# Reading a Helical Binding Site, One Replacement at a Time

The surface covered here is built from helices of the target, a DIP1984 family protein from uncultured *Veillonella* sp. It mixes a few greasy and aromatic side chains with many charged ones, acids and bases lying close together. The binder is a 65-residue minibinder that lays two helices across it. All structures and all binding outcomes below were computed; none was measured in a laboratory.

Target sequence: MKLAEAIMERSTLMGIVNNLHDRIERNLQIQEGEIPQEDPQILIKVKHQKSEELLQLITNIQRINASNYVLDDKDRATGETLQAALVRRDYLFRLSSAYSEYARYSVPNVRGRQSEIKVLPVLEASSLQKEADKYAKAARELDRMIQKTNWYVEYSEL

Starting binder sequence: FEEEFRRVMRFYTDNFASLLSRYIEGRETGGDPAEIKELAEDMLDVIEDMELNLKNFKVYLKMQL

Computed backbone of the complex, before any changes:
Amino acid sequence: MKLAEAIMERSTLMGIVNNLHDRIERNLQIQEGEIPQEDPQILIKVKHQKSEELLQLITNIQRINASNYVLDDKDRATGETLQAALVRRDYLFRLSSAYSEYARYSVPNVRGRQSEIKVLPVLEASSLQKEADKYAKAARELDRMIQKTNWYVEYSEL
Amino acid sequence: FEEEFRRVMRFYTDNFASLLSRYIEGRETGGDPAEIKELAEDMLDVIEDMELNLKNFKVYLKMQL
Repeated sequence: MKLAEAIMERSTLMGIVNNLHDRIERNLQIQEGEIPQEDPQILIKVKHQKSEELLQLITNIQRINASNYVLDDKDRATGETLQAALVRRDYLFRLSSAYSEYARYSVPNVRGRQSEIKVLPVLEASSLQKEADKYAKAARELDRMIQKTNWYVEYSEL
Repeated sequence: FEEEFRRVMRFYTDNFASLLSRYIEGRETGGDPAEIKELAEDMLDVIEDMELNLKNFKVYLKMQL
């Protein structure tokens, strides 16, 4: 199984555990004279088994992310771990979003033309937007390499 | 995966919308041809990255069936 498939299986298994939780809650109380649709004791046992499988999968994915390097366009190790790259990608996304927001706030509000005091931009919106575009591109390039690496790396339980 | 996919695709959609808006404005106002070309190239890159993300999400959906 590839690391990418393991990451997807983690989400599948989380959904199964959450579904079992909801089914338990719906079966813990009944009206007098009725029986529950499902035995909550059996559901609790199954949820525990699935939760242990999920714990192992989460733990193994984290270990693999910490011990494998991101690959570049030529399948060469970059020296940055998948774990570090994931954090940096999210940082670059946030940085790009921040500069886009700065650019939006650097356009004077024309609705306030009734004011005798002029409102002037301190920084150029176009320059701030160019920074946002630069960080957006860096984030996308890193994300592409992360996804490629996830399809290259084998998942192992060791 | 689902929540990360939603977050990443929202970022790509916002990035594309910003590029497209500036591309259209540049064409309508006779802006710098080099800047318009650069915007178009960036949009193509965003499209390719969105396609990759959609392909991976399609694999995930097939695993649910």

In the starting model, binder F1, V59, Y60 and M63 sat around target M8, while V8, F11 and Y12 met target F93. Charged pairs surrounded this greasy contact: binder E4 with target R89, R7 with D90, R22 with D133, and D49 with R140 and R144. N53 and N56 hydrogen-bonded to target Q147, and N56 also to W151.

Each candidate below was compared with the parent sequence, meaning the best design so far. Its replacements were carried forward only if it became the new parent.

## 1. Position 45

The first candidate changed D to E at position 45, on helix 2. The modelled interaction stayed about as strong, and D45 was kept. D45 had only light contact with target K137 and R140, whereas E45 formed salt bridges with both. The negative charge was present either way, which may be why so little changed.

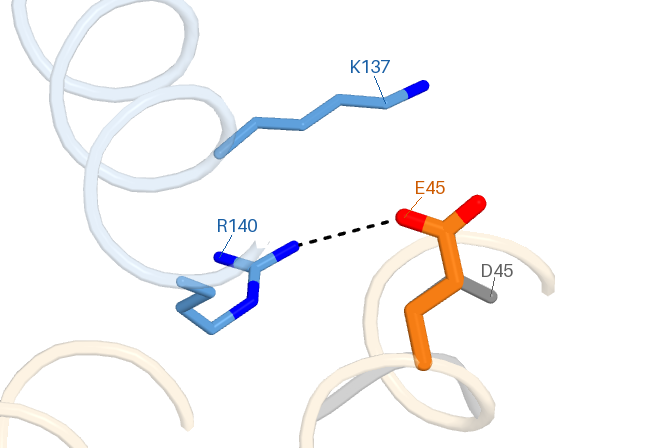
D to E at position 45 beside target K137 and R140, with the old side chain in gray, the new one in orange and the target's residues in blue. Dashes in these pictures mark polar contacts in a single prediction; the text goes by what most predictions agree on, which may be fewer bonds.

## 2. Position 56

Next came N to Y at position 56, on helix 2. It was predicted to leave binding essentially unchanged, so N56 stayed. The hydrogen bonds from N56 to target Q147 and W151 gave way to contact between the Y56 ring and the same two residues, while nearby L52 lost its touch on Q147. The gains and losses probably offset each other.

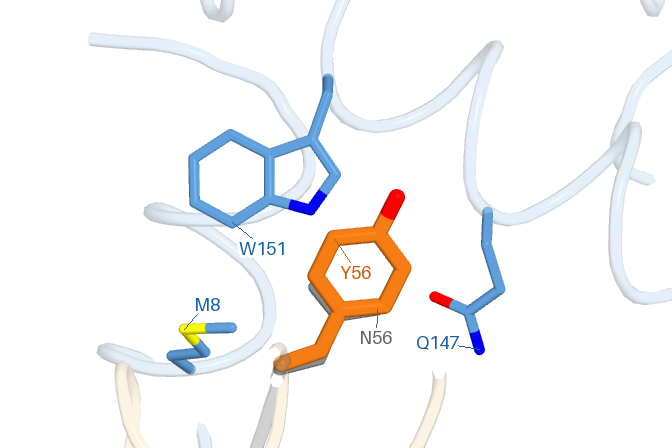
N to Y at position 56, with target M8, Q147 and W151.

## 3. Position 12

On helix 1, Y was replaced with N at position 12. This candidate was predicted to boost binding, and N12 entered the parent sequence. Y12 had lain against target F93 and R140 and hydrogen-bonded to D143; N12 kept only slight contact with R140. Elsewhere, F1 gained contact with target I7, and D45 formed a salt bridge with R140 as D49 lost its own with R140 and R144. The contacts at position 12 alone don't explain the gain. The smaller side chain may have suited the neighbors better.

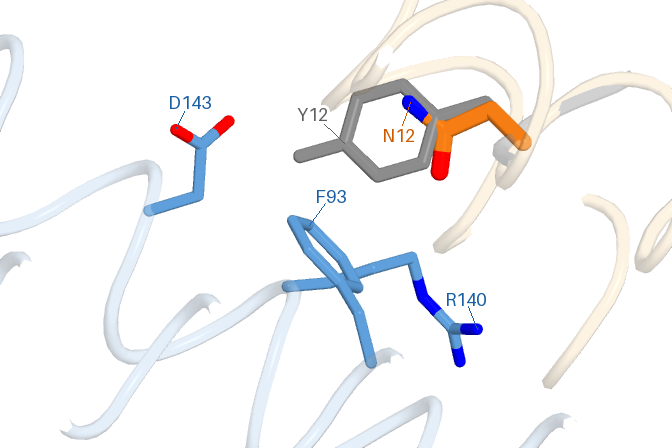
Y to N at position 12, with target F93, R140 and D143.

## 4. Position 64

This candidate carried Q to S at position 64, near the end of helix 2. Predicted binding was about equal to the parent's, and Q64 remained. S64 kept the hydrogen bond to target T12 but lost the broader contact Q64 had made there, while M63 picked up contact with target E5. Both side chains are polar, which probably helped preserve the hydrogen bond.

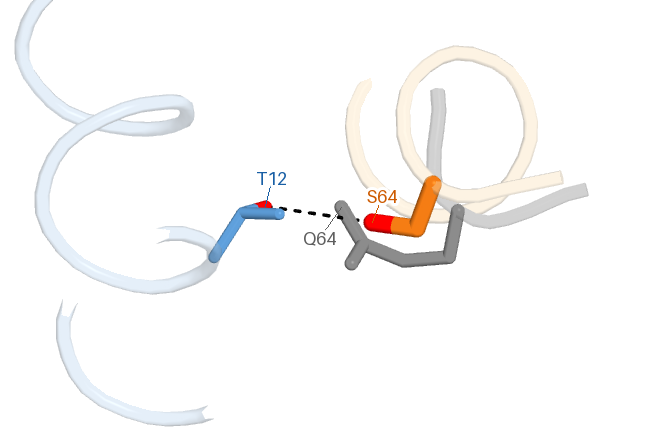
Q to S at position 64, with target T12.

## 5. Positions 42, 63 and 64

Three replacements on helix 2 were combined: D to N at position 42, M to Y at position 63, and Q to R at position 64. Together they were predicted to diminish binding, and none was kept. D42 had sat near target D133, an acid facing an acid; N42 removed that clash but touched D133, K137 and R140 only lightly. Y63 exchanged contact with target M8 for contact and a hydrogen bond with E9. R64 lost the hydrogen bond to T12. The weakened contacts with M8 and T12 are plausible costs, though the candidate can't separate them.

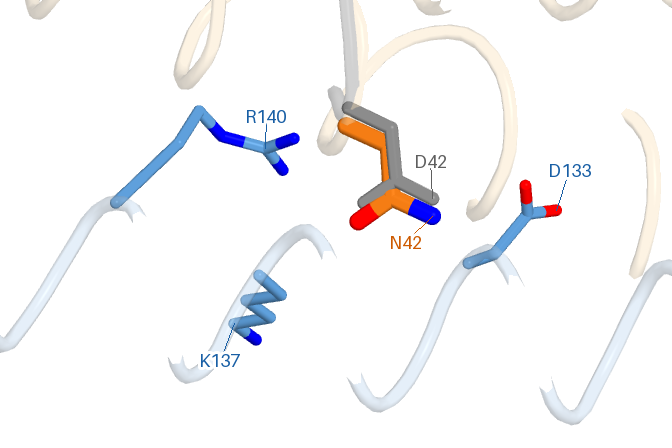
D to N at position 42, with target D133, K137 and R140.

## 6. Positions 35, 49 and 59

Here E became Q at position 35, D became N at position 49, and V became L at position 59, all on helix 2. The complex was predicted to be neither stabilized nor destabilized to any real degree, so the parent stood. Q35 lost the salt bridge to target K130. N49 hydrogen-bonded to target D143, where D49 had placed a like charge, and both touched R140. L59 kept contact with W151 but not M8, and F11 lost S96 and A136. Relief of the repulsion at D143 may have balanced some of these losses.

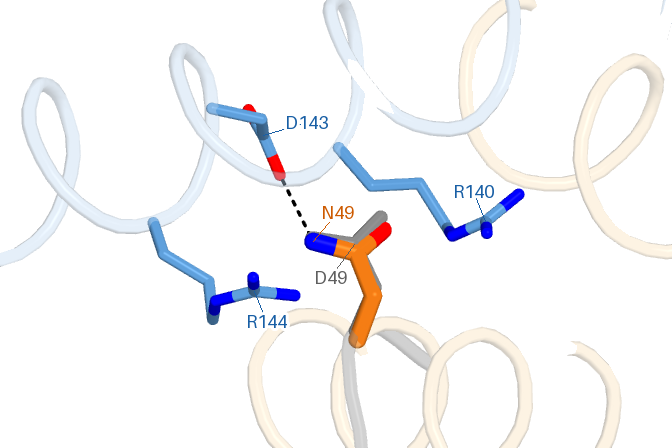
D to N at position 49, with target R140, D143 and R144.

## 7. Position 1

A single replacement, F to L at position 1, altered the loop ahead of helix 1. It was predicted to weaken the complex, and F1 was retained. The backbone hydrogen bond to target S11 survived, but L1 no longer touched I7 or M8, and V59 lost contact with W151. L is greasy too, so the likely loss is the size and flat face of the aromatic ring.

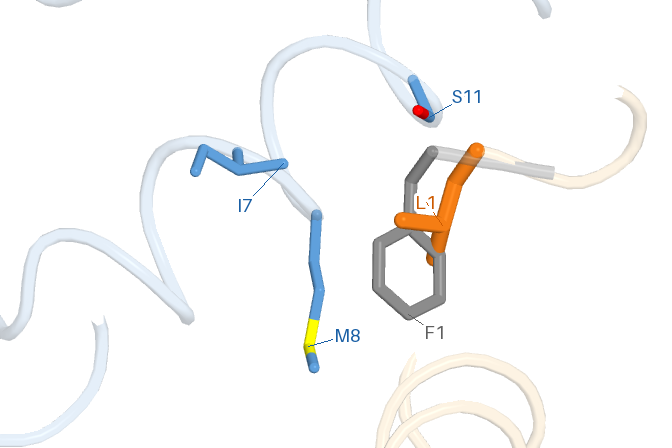
F to L at position 1, with target I7, M8 and S11.

## 8. Positions 15, 42 and 52

This candidate combined N to Q at position 15 on helix 1 with D to N at position 42 and L to F at position 52 on helix 2. The modelled interaction got weaker, and all three were dropped. Q15 traded a hydrogen bond with target R140 for one with D133, plus contact with A136. N42 again made only light contacts, and F52 kept Q147 but lost R144. D45, itself unchanged, lost its salt bridges with R140 and R144. That lost charge pairing probably hurt, but no one replacement can be blamed.

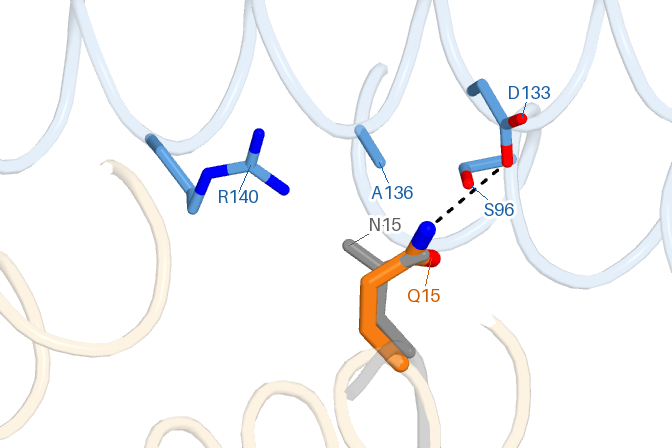
N to Q at position 15, with target S96, D133, A136 and R140.

## 9. Positions 11, 42 and 45

F to R at position 11, D to E at position 42, and D to G at position 45 were tried together. The combination was predicted to destabilize the complex severely, and the parent was unchanged. R11 still touched target F93 but lost S96 and A136. E42 made contact with K137. G45, with no side chain to carry a charge, lost the salt bridges to R140 and R144. E48 gained one with R144, yet V8 lost F93 and N15 lost R140. Putting a charge in a greasy spot and removing an acid beside two bases both look unfavorable, though their shares are unknown.

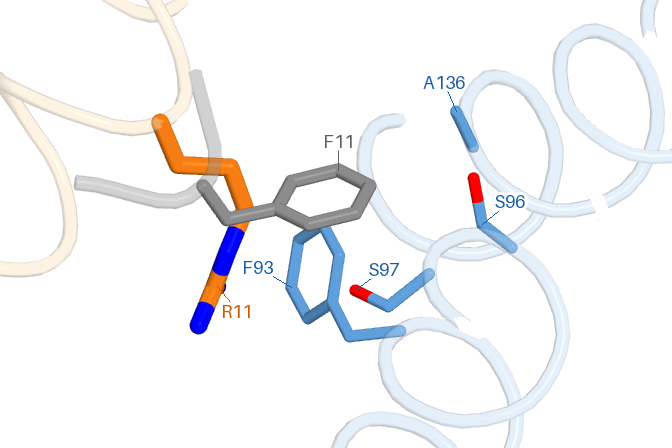
F to R at position 11, with target F93, S96, S97 and A136.

## 10. Positions 4, 11 and 63

The replacements were E to I at position 4 and F to W at position 11, both on helix 1, and M to Y at position 63 on helix 2. Predicted binding fell sharply, and none was carried forward. I4 lost the salt bridge with target R89. W11 kept F93 but not S96 or A136, and Y63 made only faint contacts around M8. New hydrogen bonds from N15 to D133 and from S18 to Q129 didn't make up the difference. An uncharged side chain facing R89 is one likely cost.

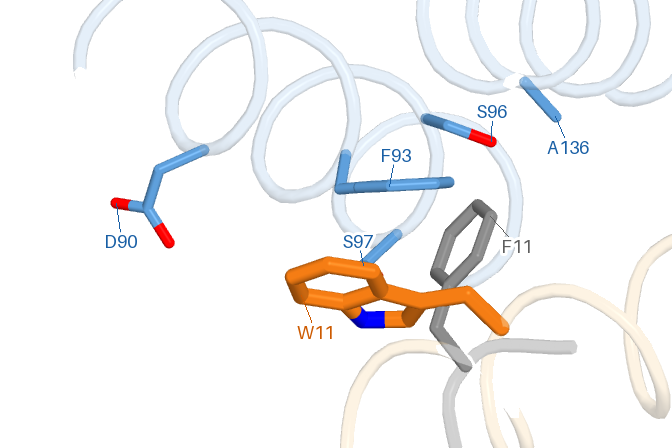
F to W at position 11, with target D90, F93, S96, S97 and A136.

## 11. Positions 11, 49 and 56

F to W at position 11 returned, now with D to N at position 49 and N to L at position 56. This set was predicted to stabilize the complex, and all three replacements joined N12 in the parent sequence. W11 now lay against target D90, F93 and R94. N49 replaced a like charge near D143 with a hydrogen bond, and L56 gave up hydrogen bonds for contact with M8, Q147 and W151. N15 and S18 also gained hydrogen bonds, to D133 and Q129, while D45 lost its salt bridge with R144. Added greasy contact and less repulsion may both have helped, but the credit belongs to the set.

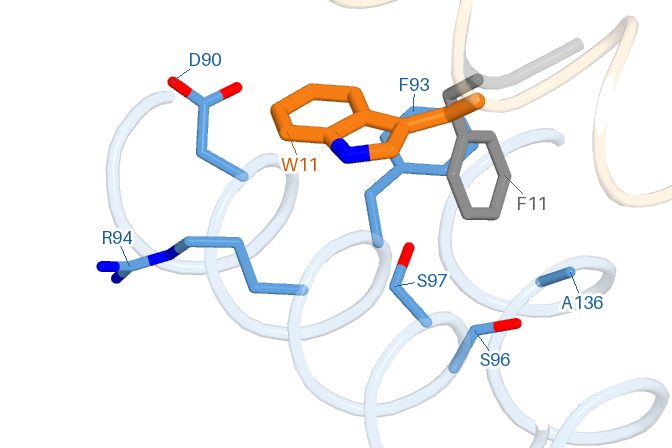
F to W at position 11, with target D90, F93, R94, S96, S97 and A136.

## 12. Position 4

E was shortened to D at position 4. Binding was predicted to hold steady, and E4 stayed. D4 preserved the salt bridge with target R89, lost the wider contact with that residue, and came near the like charge of D90. Keeping the negative charge was probably what mattered most.

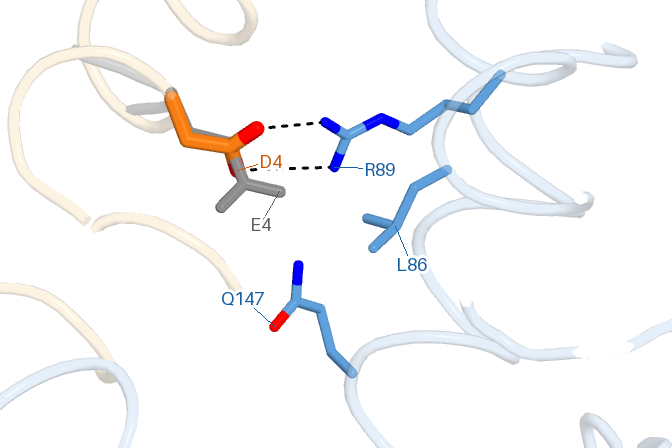
E to D at position 4, with target L86, R89 and Q147.

## 13. Positions 7, 59 and 64

This candidate joined R to K at position 7, V to W at position 59, and Q to N at position 64. It was predicted to diminish binding, so the parent stood. K7 kept the salt bridge with target D90, W59 still touched M8 and W151, and N64 kept its contact and hydrogen bond with T12. The visible losses lay elsewhere: E4 lost contact with R89, and W11 with R94. The contacts at the replaced positions don't account for the result.

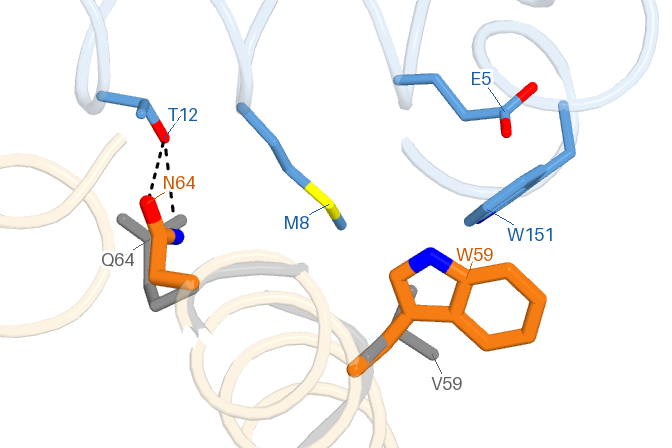
V to W at position 59 and Q to N at position 64, with target E5, M8, T12 and W151.

## 14. Positions 11, 52 and 63

W went back to F at position 11, alongside L to F at position 52 and M to Y at position 63. The modelled interaction became much weaker, and W11, L52 and M63 were kept. F11 regained S96 and A136 but lost D90 and R94. F52 lost R144, while Y63 held M8 and added E9. The hydrogen bonds from N15 to D133 and from S18 to Q129 also vanished. The smaller ring at position 11 may have contributed, but it wasn't tested alone.

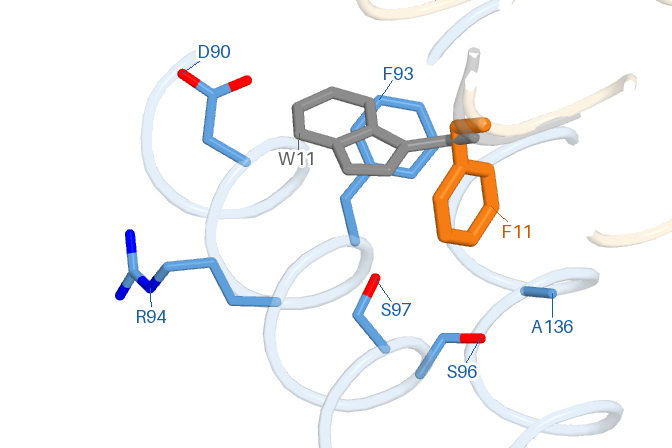
W to F at position 11, with target D90, F93, R94, S96, S97 and A136.

## 15. Positions 11, 49 and 56

Two positions reverted, W to F at 11 and N to D at 49, while L became A at position 56. Binding was predicted to drop, and the parent kept W11, N49 and L56. D49 restored the like charge near target D143, and A56 lost W151 and most of its contact with M8 and Q147. D45 did regain its salt bridge with R144. The small A side chain probably left greasy contact unmade, one of several possible causes.

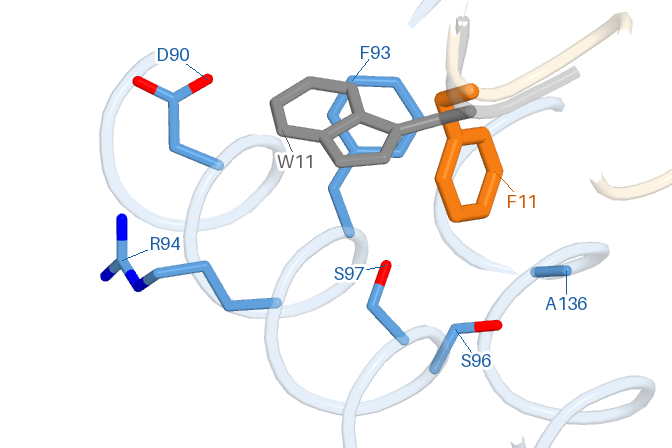
W to F at position 11, with target D90, F93, R94, S96, S97 and A136.

## 16. Positions 4, 22 and 59

E to A at position 4, R to N at position 22, and V to A at position 59 formed the next candidate. It was predicted to destabilize the complex by a wide margin, and nothing was carried forward. A4 lost target R89 altogether, N22 lost the salt bridge with D133, and A59 touched M8 but no longer W151. Two missing charge pairs are a reasonable explanation, with the trimmed greasy contact possibly adding to it.

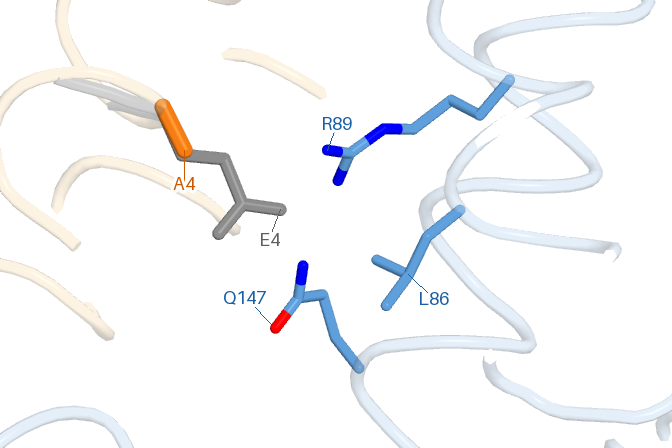
E to A at position 4, with target L86, R89 and Q147.

## 17. Positions 6, 46 and 53

Last came R to K at position 6, V to A at position 46, and N to H at position 53. Together they were predicted to boost binding, and all three were adopted. Position 6 touched no target residue before or after, and A46 still met R140. H53 kept the hydrogen bond to D143 and added contact with D143 and Q147, while D45 regained its salt bridge with R144. The larger H side chain may have helped, though it was never isolated.

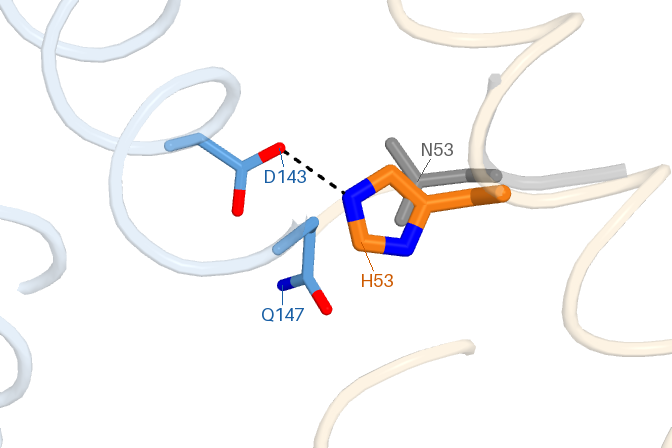
N to H at position 53, with target D143 and Q147.

## The final design

This last parent sequence was the best overall, with a predicted improvement over the start that was large. It differed by R6K, F11W, Y12N, V46A, D49N, N53H and N56L.

Final binder sequence: FEEEFKRVMRWNTDNFASLLSRYIEGRETGGDPAEIKELAEDMLDAIENMELHLKLFKVYLKMQL

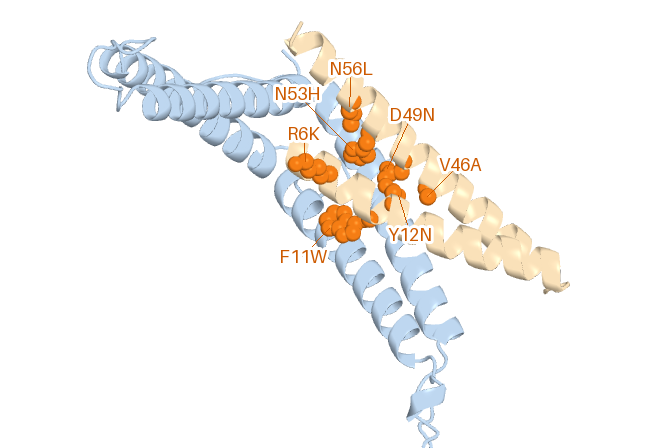
The whole final complex, with the target in pale blue, the binder in pale orange, and side chains that differ from the start as orange spheres.

## What this target wants from a binder

The predictions favor a greasy cluster around target M8 and W151. F1 is the best supported part, since L alone weakened the modelled complex there. At position 56, L appeared in an improved set and A in a weaker one, while Y alone changed little. V59 and M63 are sensible to keep, although their replacements were always tested in company.

Near target F93, the predictions favor an aromatic side chain at position 11. W was in both an improved set and a much weaker one, so its advantage over F depends on context or remains unproven. N at position 12 has firmer support, having been tested alone.

Charge should match its surroundings. An acid at position 4 suits target R89: D was tolerated, while sets with I or A fared far worse. An acid at position 45 suits R140 and R144, with D and E about equal. R22 pairs with D133, and its one replacement came in a much weaker set. Near D143, N49 and H53 are both favored, but only as parts of sets.

At position 64, a small or medium polar side chain can serve T12, as S did alone. The predictions advise against uncharged side chains facing R89, loss of the acid at position 45, and shrinking the greasy contacts near M8 and W151.